How a Nanobody Meets a Charged Helical Face, One Mutation at a Time

Some protein surfaces offer a binder a greasy pocket to fill. This one offers mostly charge. Acidic and basic side chains sit close together along its helices, with small oily patches between them, so a binder side chain that suits one neighbor may be repelled by the next. The problem is to place each charge beside its opposite while still covering the oily patches.

The target is a MIP18 family-like domain-containing protein from Actinomycetes, and the sequence used may be one domain of it. The binder is a nanobody, a single antibody domain that reaches its target mainly through three loops, CDR1, CDR2 and CDR3. All structures and outcomes described here are computed predictions; none has been measured in a laboratory.

Target sequence: MPALDQLARRALDTVYDPELDEPITDLGFVRSIEASGGELTVHLRLPTSFCSPNFAYLMASDAKDVLGELPGAERVVVRLDDHHDSDRINRGLAADAGYRGTFGSEAEKDLDELRLTFRRKAHTAAMERALTALLRADEDLAEEQLHDVALKDLPDGRTTSALLRRREALGLSTAPDEPVLVDDNGEPYPREEVPVRLRFARAIRISIDGNAHFCRGLLRTRYPDSAADQAPRDPSPSSEEARAS

Starting nanobody: QVQLVESGGGLVQPGGSLRLSCAASGFSVVHFTVAWFRQAPGKEREGVSWLETDDDIKTYVDSVKDRFTISRHNANNTVYLQMNMLKPEDTAIYYCAANLPRGISFSESSYKYWGQGTQVTVSS

Folding the sequences together gives this model.
């Protein structure tokens, strides 16, 4: 079994920024991991002091949950540094108060709606990445033919895995015969709408990628040493295939 | 959706070897973190080995490290557990389990897809 701090870093790869749809580890938001005698302390840092307190809470709470499941982690402390709401969030996490206990009951409904909104965006972007990769690999494939593409038709790789994860997170079917291009309810679009729906999906993907790039830059400005902790977003299907060979 | 079937269990003498297979159907196993769990008689089920989806990072509990090897063979959609230098304390029902989320989870409750189990008995 690897050392507790090494396990912690790998477990934190499962914690995503809800808006940016990237692991908090790759974004550089993990400032420090310290393990001593079964006690695990993790510090998080964000690009600004007033990054959304809802997303800051979600990332910190998710981090505490996954770290609490680690073998040898007898006590887990997750702290958010240098945020306008750090004291409230850190107290709520230390008390296991949940979102309602940290921010009050009125805010809980808004959080669920916000999380769902961004899960839908992440799924839409993942569909666009998978379909764009397919179009790049097959010059004879036309956009309207994408209506007929099923999950089983996608190549193996990180891009397909990412789509499956996001679809499952929405509670949508991941059966092999399911169409790739679907609405938020898992229903395929009419064939004639495919070009317009792909343009919308592409705009969402570009926005997510652009926001992540911008936030990485803000983080480096605020914490110059964070550059060493940042990694690029997972490679495209073309880059992934070249790298794997 | 995904179905997992273990095979390769049996009776073996101490110091012997077995290779367990976890054959997946319904979807490619490459997309999943795959784990082997085991349950010895009278004990709770425990994790043994994990193979993460994206980077193929392998993790083992200390009791099996350097004796057991987890691997993925994409051509037949199967994950293997090669078990060498078997000891009586390795006697258990072995289960493969799979999970779509990237990374590693040590909690069995995170694994949505499970095989039926295969018995491994290490005895003189």
């Amino acid at each position: 079994m690897p050392a507790l701090d090494q396990l912690a870093r790998r477990a934190l790869d499962t914690v995503y920024d809800p808006e940016l749809d990237e692991p908090i580890t790759d974004l550089g938001f993990v400032r420090s991991i310290e393990a001593s005698g079964g006690e695990l302390t993790v510090h998080l840092r964000l690009p600004t002091s007033f990054c959304s307190p809802n997303f800051a809470y979600l990332m910190a709470s998710d981090a505490k949950d996954v770290l609490g499941e680690l073998p040898g982690a007898e006590r887990v402390v997750v702290r958010l540094d240098d945020h306008h709401d750090s004291d409230r969030i850190n107290r709520g996490l230390a008390a296991d108060a949940g979102y309602r206990g940290t921010f009050g009951s009125e805010a809980e409904k808004d959080l669920d709606e916000l999380r769902l909104t961004f899960r839908r965006k992440a799924h839409t972007a993942a569909m666009e990445r998978a379909l764009t990769a397919l179009l790049r690999a097959d010059e004879d494939l036309a956009e309207e033919q994408l209506h007929d593409v099923a999950l089983k038709d996608l190549p193996d790789g990180r891009t397909t895995s990412a789509l499956l994860r996001r679809r499952e997170a929405l509670g949508l079917s991941t059966a092999p015969d399911e169409p790739v291009l679907v609405d938020d309810n898992g229903e395929p679009y009419p064939r004639e709408e495919v070009p317009v729906r792909l343009r919308f999906a592409r705009a969402i993907r570009i926005s997510i990628d652009g926001n992540a790039h911008f936030c990485r830059g803000l983080l480096r400005t605020r914490y110059p040493d964070s550059a060493a902790d940042q990694a690029p977003r997972d490679p495209s299907p073309s880059s992934e295939e070249a790298r794997a060979s | 959706q995904v179905q997992l079937v273990e095979s390769g269990g049996g009776l073996v003498q101490p110091g012997g070897s077995l290779r367990l297979s976890c054959a997946a159907s319904g979807f490619s196993v490459v997309h999943f973190t795959v784990a082997w769990f085991r349950q010895a008689p009278g004990k709770e089920r425990e994790g043994v080995s994990w193979l993460e989806t994206d980077d193929d990072i392998k993790t083992y509990v200390d009791s099996v490290k350097d004796r057991f090897t987890i691997s993925r063979h994409n051509a037949n959609n199967t994950v293997y557990l090669q078990m060498n230098m078997l000891k009586p304390e390795d006697t258990a029902i072995y289960y493969c389990a799979a999970n779509l989320p990237r990374g590693i989870s040590f909690s069995e409750s995170s694994y949505k897809y499970w095989g039926q189990g295969t018995q491994v008995t290490v005895s003189s």

Both chains are numbered sequentially, so binder numbers do not follow an antibody scheme. On the target, the basic residues at the site include Arg10, Lys152, Arg158 and Arg165, and the acidic ones include Asp13, Asp26, Asp65, Glu69, Asp156 and Glu168. Met1, Pro2, Leu7, Leu70, Pro71 and Leu164 supply oily surface. Each round changes one or two binder residues in the best design so far, called the working design.

What happens if two CDR3 positions change together, G103Y/Y113N? In the starting design, binder Gly103 only grazes target Thr14, while binder Tyr113 hydrogen-bonds to target Glu168. Predicted binding is weaker, and the starting design stays in place. Tyr103 now packs against target Asp13 and Thr14, but Asn113 makes no steady contact. The lost bond to Glu168 may outweigh the added packing, though the pair cannot show which mutation matters more.

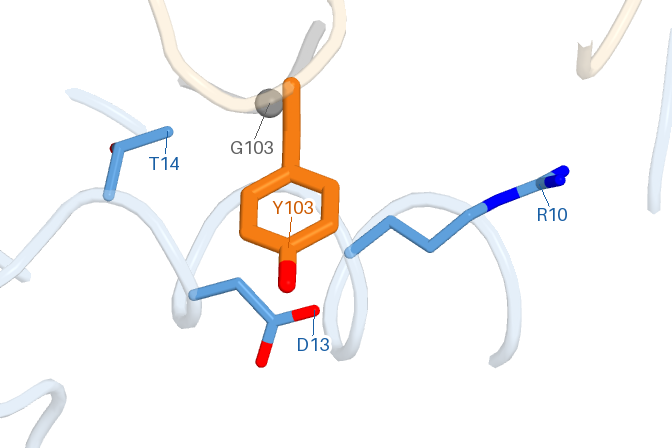
G103Y, with the old side chain in gray, the new one in orange and target residues Arg10, Asp13 and Thr14 in blue. Each close-up shows one of several predicted models, with close polar atoms joined by dashes; the text goes by what most predictions agree on, which may be fewer bonds.

Can CDR1 do more with S28K/F32Y? Binder Ser28 hydrogen-bonds to target Asp156, and binder Phe32 has no steady partner on the target. This pair is predicted to strengthen binding, and it becomes the working design. Lys28 forms a salt bridge with Asp156 and a hydrogen bond to the backbone of target Lys152, while Tyr32 lightly touches target Thr174. Nearby, binder Phe27 gives up its packing on Leu151, Leu164 and Pro176. A positive charge facing Asp156 is a plausible source of the gain, but the two mutations are not separated.

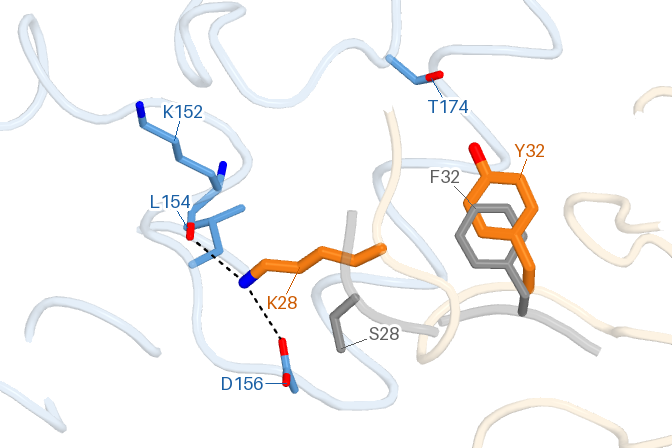
S28K/F32Y beside target residues Lys152, Leu154, Asp156 and Thr174.

How much does the neighboring histidine contribute? H31S/I104P replaces binder His31, which packs against target Asp156, Thr160, Ser161 and Leu164 and hydrogen-bonds to Ser161. It also replaces binder Ile104 in CDR3, which packs on target Arg10. The result is a predicted loss, so the working design keeps both residues. Ser31 retains only light contact with Ser161 and Leu164, whereas Pro104 still packs on Arg10 and adds Ala11. Serine is probably too small to cover what histidine covered, although proline's effect on the loop can't be ruled out.

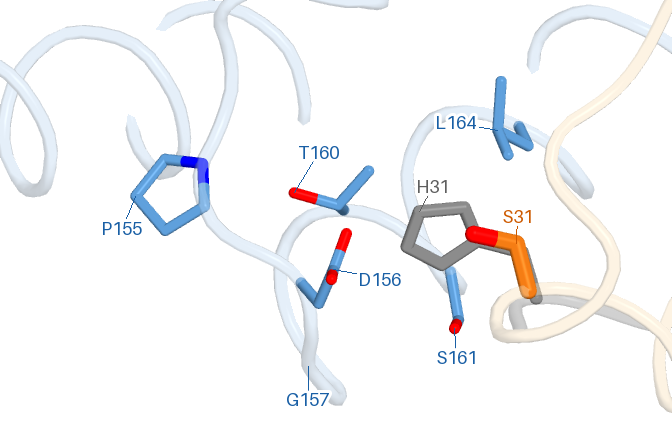
H31S near target residues Asp156, Thr160, Ser161 and Leu164.

What about a residue that touches nothing? Binder Lys58, in CDR2, has no steady contact with the target, and the mutation is K58T. Predicted affinity is essentially unchanged, and the working design stays as it was. Thr58 has no steady contact either, which fits a position that plays little direct part in the interface.

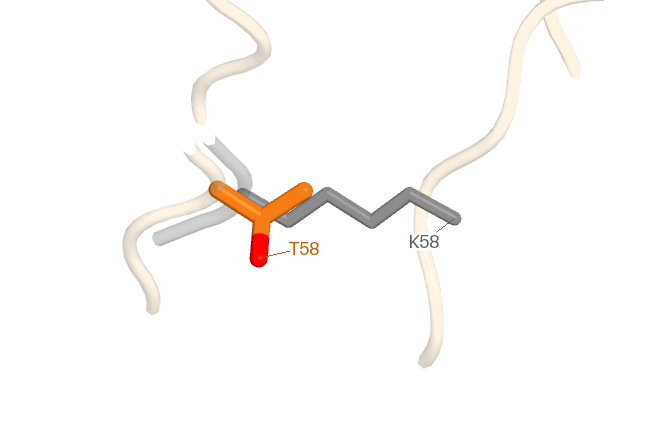
K58T, where no target residue lies close enough to be drawn.

Would a positive charge help at the tip of CDR3? G103A/I104R alters binder Gly103, which brushes target Thr14, and binder Ile104, which packs on target Arg10. Predicted affinity falls sharply, and neither mutation is kept. The model no longer settles on a reliable placement for the binder, so there are no new contacts to interpret. Placing an arginine beside target Arg10 invites repulsion, a likely contributor, but the alanine came along with it.

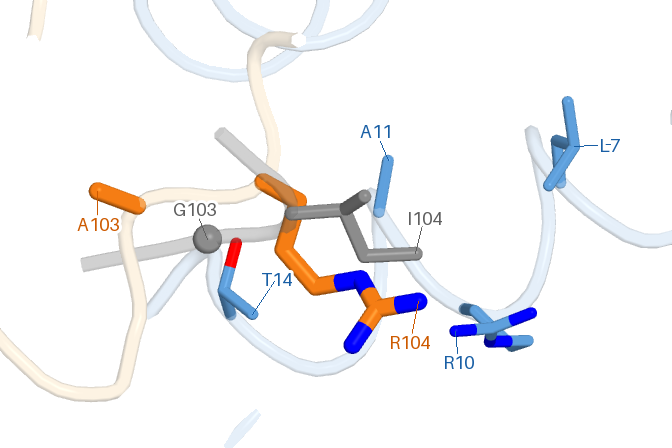
G103A/I104R laid onto the earlier design's pose, near target residues Leu7, Arg10, Ala11 and Thr14.

Does the charge on binder Asp54 matter? This CDR2 residue packs on target Arg158, hydrogen-bonds to Ser161 and forms a salt bridge with Arg165. D54S keeps a small polar side chain but removes the charge. Predicted binding is far weaker, and Asp54 stays. Again the model finds no dependable pose. Because this mutation stands alone, the loss belongs to it, and the missing negative charge between two arginines is the likely reason.

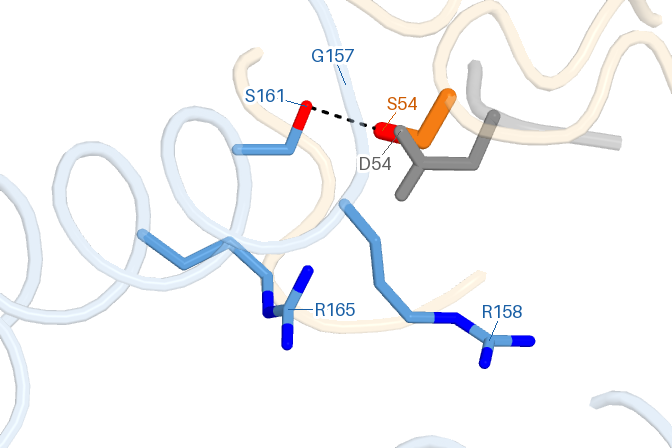
D54S near target residues Gly157, Arg158, Ser161 and Arg165.

Is a negative charge enough by itself, or must it also reach? E52D/S107G shortens binder Glu52, which forms a salt bridge with target Arg10 from CDR2, and trims binder Ser107 in CDR3, which lightly touches target Glu69. The pair is predicted to weaken binding and is not carried forward. Asp52 has no steady contact, and Gly107 touches Glu69 about as lightly as before. Binder Arg102 gains a salt bridge with target Asp26, but Asp54 loses its salt bridge with Arg165 and its bond to Ser161. Aspartate is one carbon shorter than glutamate, so it may simply fall short of Arg10.

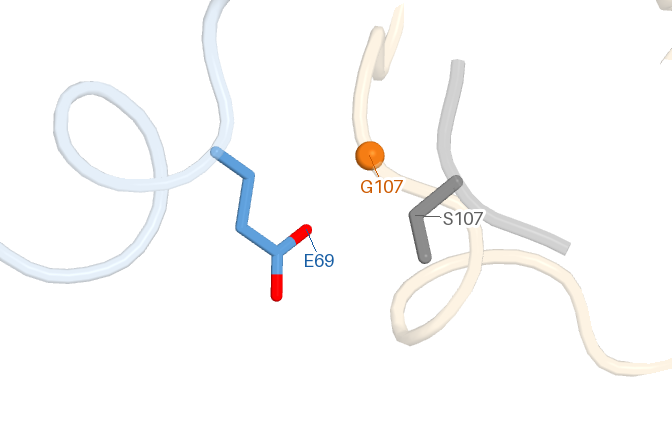
S107G beside target residue Glu69.

Could a large aromatic ring make more of position 107? G103D/S107W starts from two light contacts, binder Gly103 with target Thr14 and binder Ser107 with target Glu69. This combination is expected to reduce affinity by a wide margin, so both original residues remain. Yet Trp107 packs on Glu69 and hydrogen-bonds to its backbone, while Asp103 brushes Thr14 and Arg165. Elsewhere, binder Leu100 loses its packing on target Leu164. The gained contacts don't explain the size of the drop; bulky tryptophan may crowd the loop.

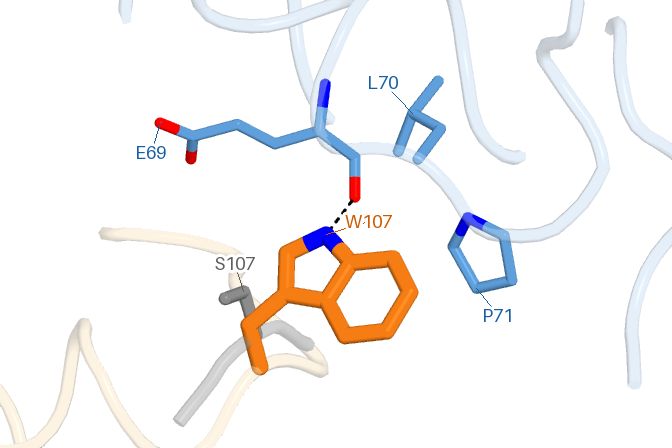
S107W beside target residues Glu69, Leu70 and Pro71.

Can CDR2 give up two acids at once? In E52W/D55Q, the starting partners are clear: binder Glu52 bridges to target Arg10, and binder Asp55 bridges to target Arg158. The answer is a large predicted loss, and the acids stay. Trp52 finds no steady contact, Gln55 only skims Arg158, and neighboring Asp54 stops packing on Arg158. Losing two negative charges opposite arginines is a reasonable explanation, though the share owed to each is unknown.

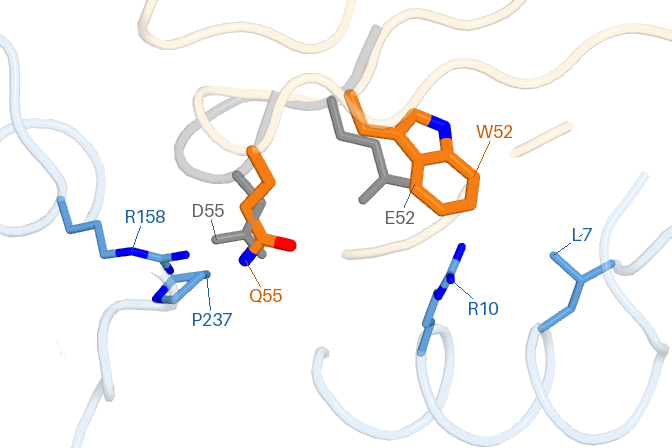
E52W/D55Q near target residues Leu7, Arg10, Arg158 and Pro237.

What if a rigid CDR3 residue becomes flexible and polar? Binder Pro101 packs on target Arg165, and the mutation is P101Q. Predicted affinity rises, and Gln101 joins the working design. Its own contact is actually lighter, a brush against Thr14 and Arg165, while neighboring Leu100 now packs on Arg165 as well. The contacts don't fully account for the gain, but a less rigid residue may let the loop settle better.

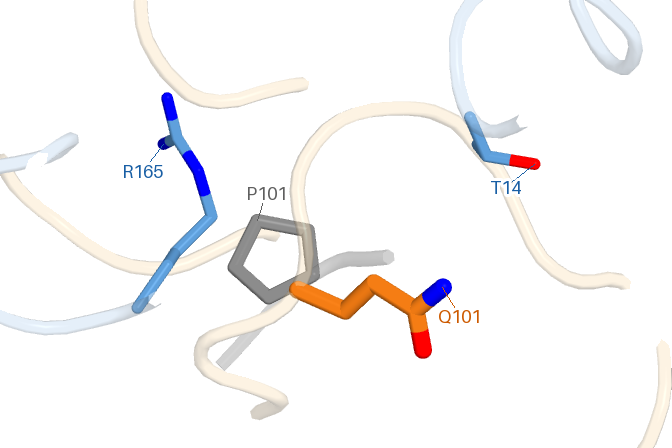
P101Q near target residues Thr14 and Arg165.

Does binder position 104 need an oily side chain? In the current pose, Ile104 only lightly touches target Arg10 and Thr14, and I104T makes it smaller and more polar. Predicted binding hardly moves, and isoleucine is retained. Thr104 forms a backbone-to-backbone hydrogen bond with Arg10, binder Arg102 packs on target Pro23, and binder Phe106 reaches Ala11. With so little contact at the start, the oily side chain seems to have little to lose.

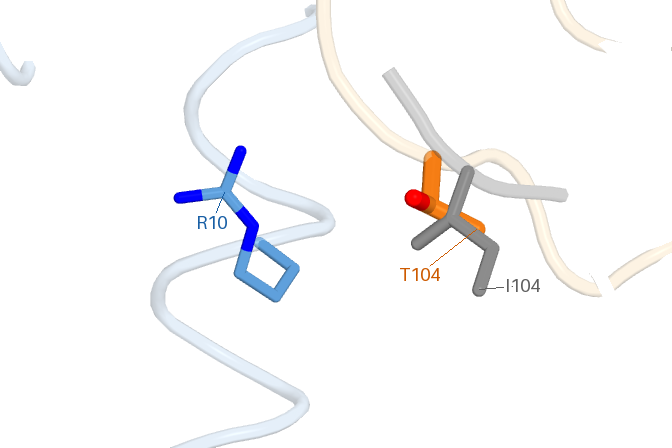
I104T beside target residue Arg10.

What if the charge at position 54 is reversed rather than removed? Binder Asp54 still packs on target Arg158, bonds to Ser161 and bridges to Arg165, and the mutation is D54R. Predicted binding is much weaker, so Asp54 remains. The model offers no trustworthy pose. A positive side chain facing Arg158 and Arg165 should be repelled, and this result agrees with the one for serine.

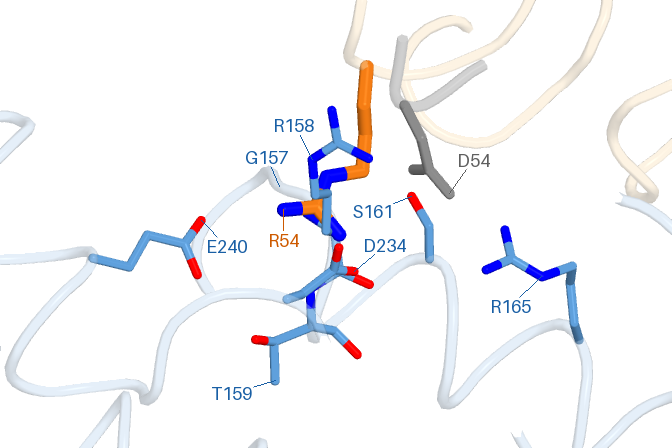
D54R laid onto the earlier design's pose, near target residues Arg158, Ser161 and Arg165.

Is there room for more aromatic bulk? T53Y/L100W enlarges binder Thr53, which lightly touches target Ser161 and Arg165, and binder Leu100, which packs on Leu164, Arg165 and Glu168. The pair brings a severe predicted loss, and the working design is unchanged. No reliable placement emerges. Both new side chains are much larger, so crowding is a fair suspicion, but either could be responsible.

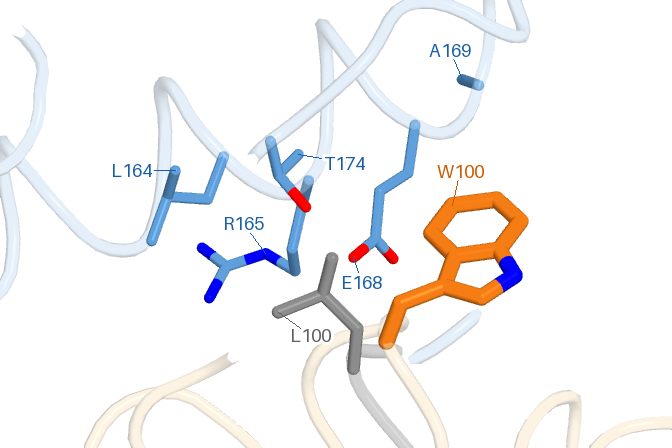
L100W near target residues Leu164, Arg165, Glu168, Ala169 and Thr174.

Can histidine stand in for glutamate at position 52? Binder Glu52 again begins with its salt bridge to target Arg10, and E52H is made alone. Predicted affinity falls, and glutamate stays. His52 has no steady contact. Binder Asp55 picks up a salt bridge with Arg10 and Ile104 packs on it, but Asp54 loses its hydrogen bond to Ser161. Histidine lacks glutamate's firm negative charge and evidently does not replace its contact.

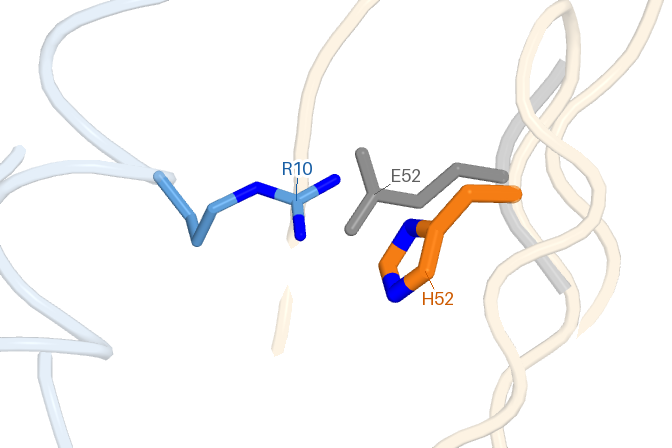
E52H beside target residue Arg10.

And glutamine, which keeps glutamate's length but not its charge? E52Q removes the same salt bridge with target Arg10. This time there is no meaningful predicted change, and glutamate is kept. Gln52 lightly touches Arg10 and Asp13, while binder Ile57 and Ile104 both pack on Arg10. A polar side chain of the right length may be tolerable here even without the charge.

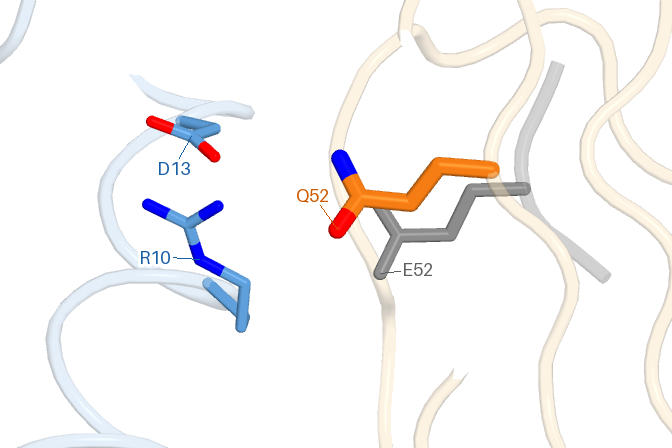
E52Q near target residues Arg10 and Asp13.

What might a long, positive side chain do at position 107? N99T/S107R pairs binder Asn99, which has no steady target contact, with binder Ser107, which packs on target Glu69. The two together are expected to enhance affinity, and they enter the working design. Thr99 still touches nothing steadily, while Arg107 keeps the packing on Glu69 and adds a salt bridge to it. Opposite charges meeting there are the likely reason, though a contribution from Thr99 is not excluded.

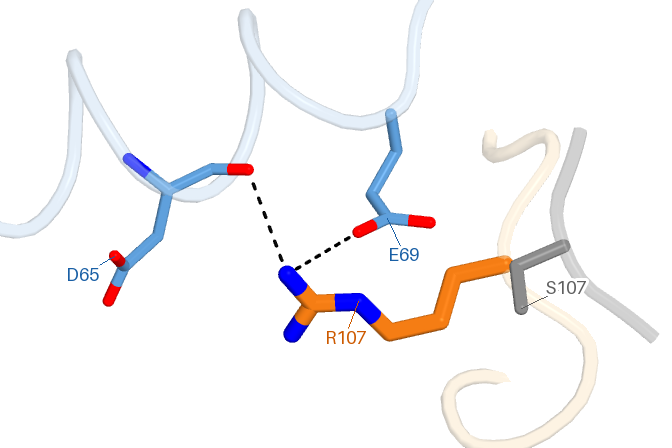
S107R near target residues Asp65 and Glu69.

Do two other basic residues in CDR3 earn their places? R102K/K112E changes binder Arg102, which packs on target Arg165 despite their like charges, and binder Lys112, which forms a salt bridge with target Glu168. Predicted binding becomes far weaker, and the working design keeps both. The whole pose shifts: Lys102 packs on Arg158 instead, Glu112 has no steady contact, and Asp54 loses its salt bridge with Arg165. Turning position 112 negative opposite Glu168 likely hurts, but the lysine at 102 is not cleared.

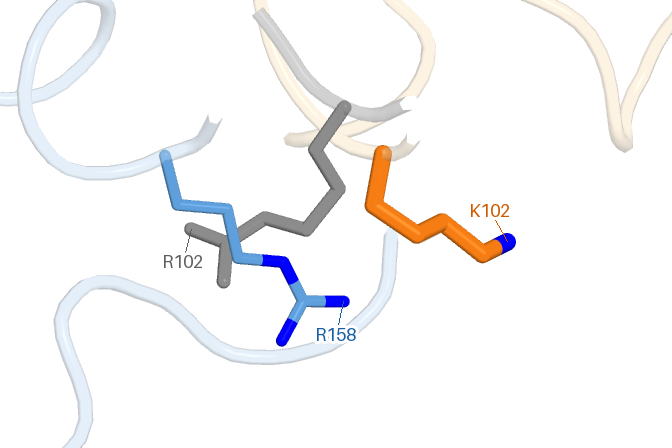
R102K near target residue Arg158, with the old binder laid onto the new pose.

The best design overall is therefore the one carrying S28K, F32Y, N99T, P101Q and S107R, and its predicted binding is far stronger than that of the starting nanobody.

Best design: QVQLVESGGGLVQPGGSLRLSCAASGFKVVHYTVAWFRQAPGKEREGVSWLETDDDIKTYVDSVKDRFTISRHNANNTVYLQMNMLKPEDTAIYYCAATLQRGISFRESSYKYWGQGTQVTVSS

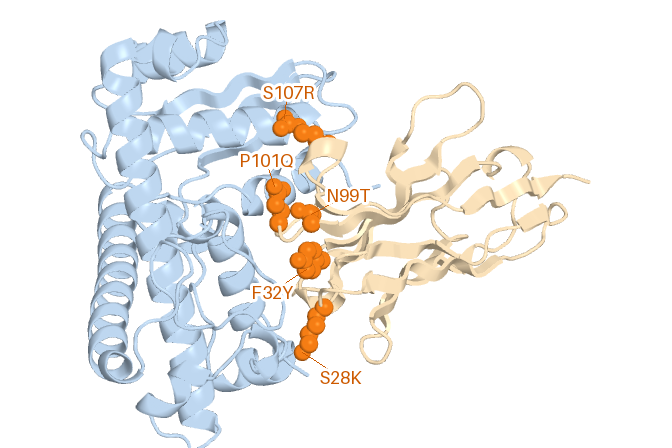
The whole final complex, with the target in pale blue, the binder in pale orange and the side chains that differ from the start as orange spheres.

What this target wants, according to the predictions, is a binder whose charges mirror its own. The clearest demand is at position 54, where aspartate sits among Arg158, Ser161 and Arg165, and both single replacements, serine and arginine, are heavily penalized. Position 52 favors a side chain that reaches Arg10: glutamate and glutamine fare alike, histidine fares worse, and aspartate and tryptophan appear only in losing pairs. Aspartate at 55, facing Arg158, looks worth keeping, though it was tested only alongside a change at 52.

Positive side chains are favored opposite the target's acids: lysine at 28 near Asp156, arginine at 107 near Glu69, and lysine at 112 near Glu168. Each of these was changed with a partner, so the evidence is suggestive. Glutamine at 101 has firmer support, since it was tested alone, even if its contacts don't show why it helps.

For shape, histidine at 31 and leucine at 100 cover the area around Leu164, and Phe106 covers Met1, Leu7, Leu70 and Pro71, though Phe106 was never varied. Glycine at 103 looks preferable, but its replacements always came with other changes. Positions 58 and 104 tolerate threonine, so they offer some freedom. The predictions advise against losing or reversing the charge at 54, and urge caution about putting arginine near Arg10 or adding large aromatic rings at 52, 53, 100 or 107. A new contact is not a gain in itself; what matters is whether the rest of the interface holds.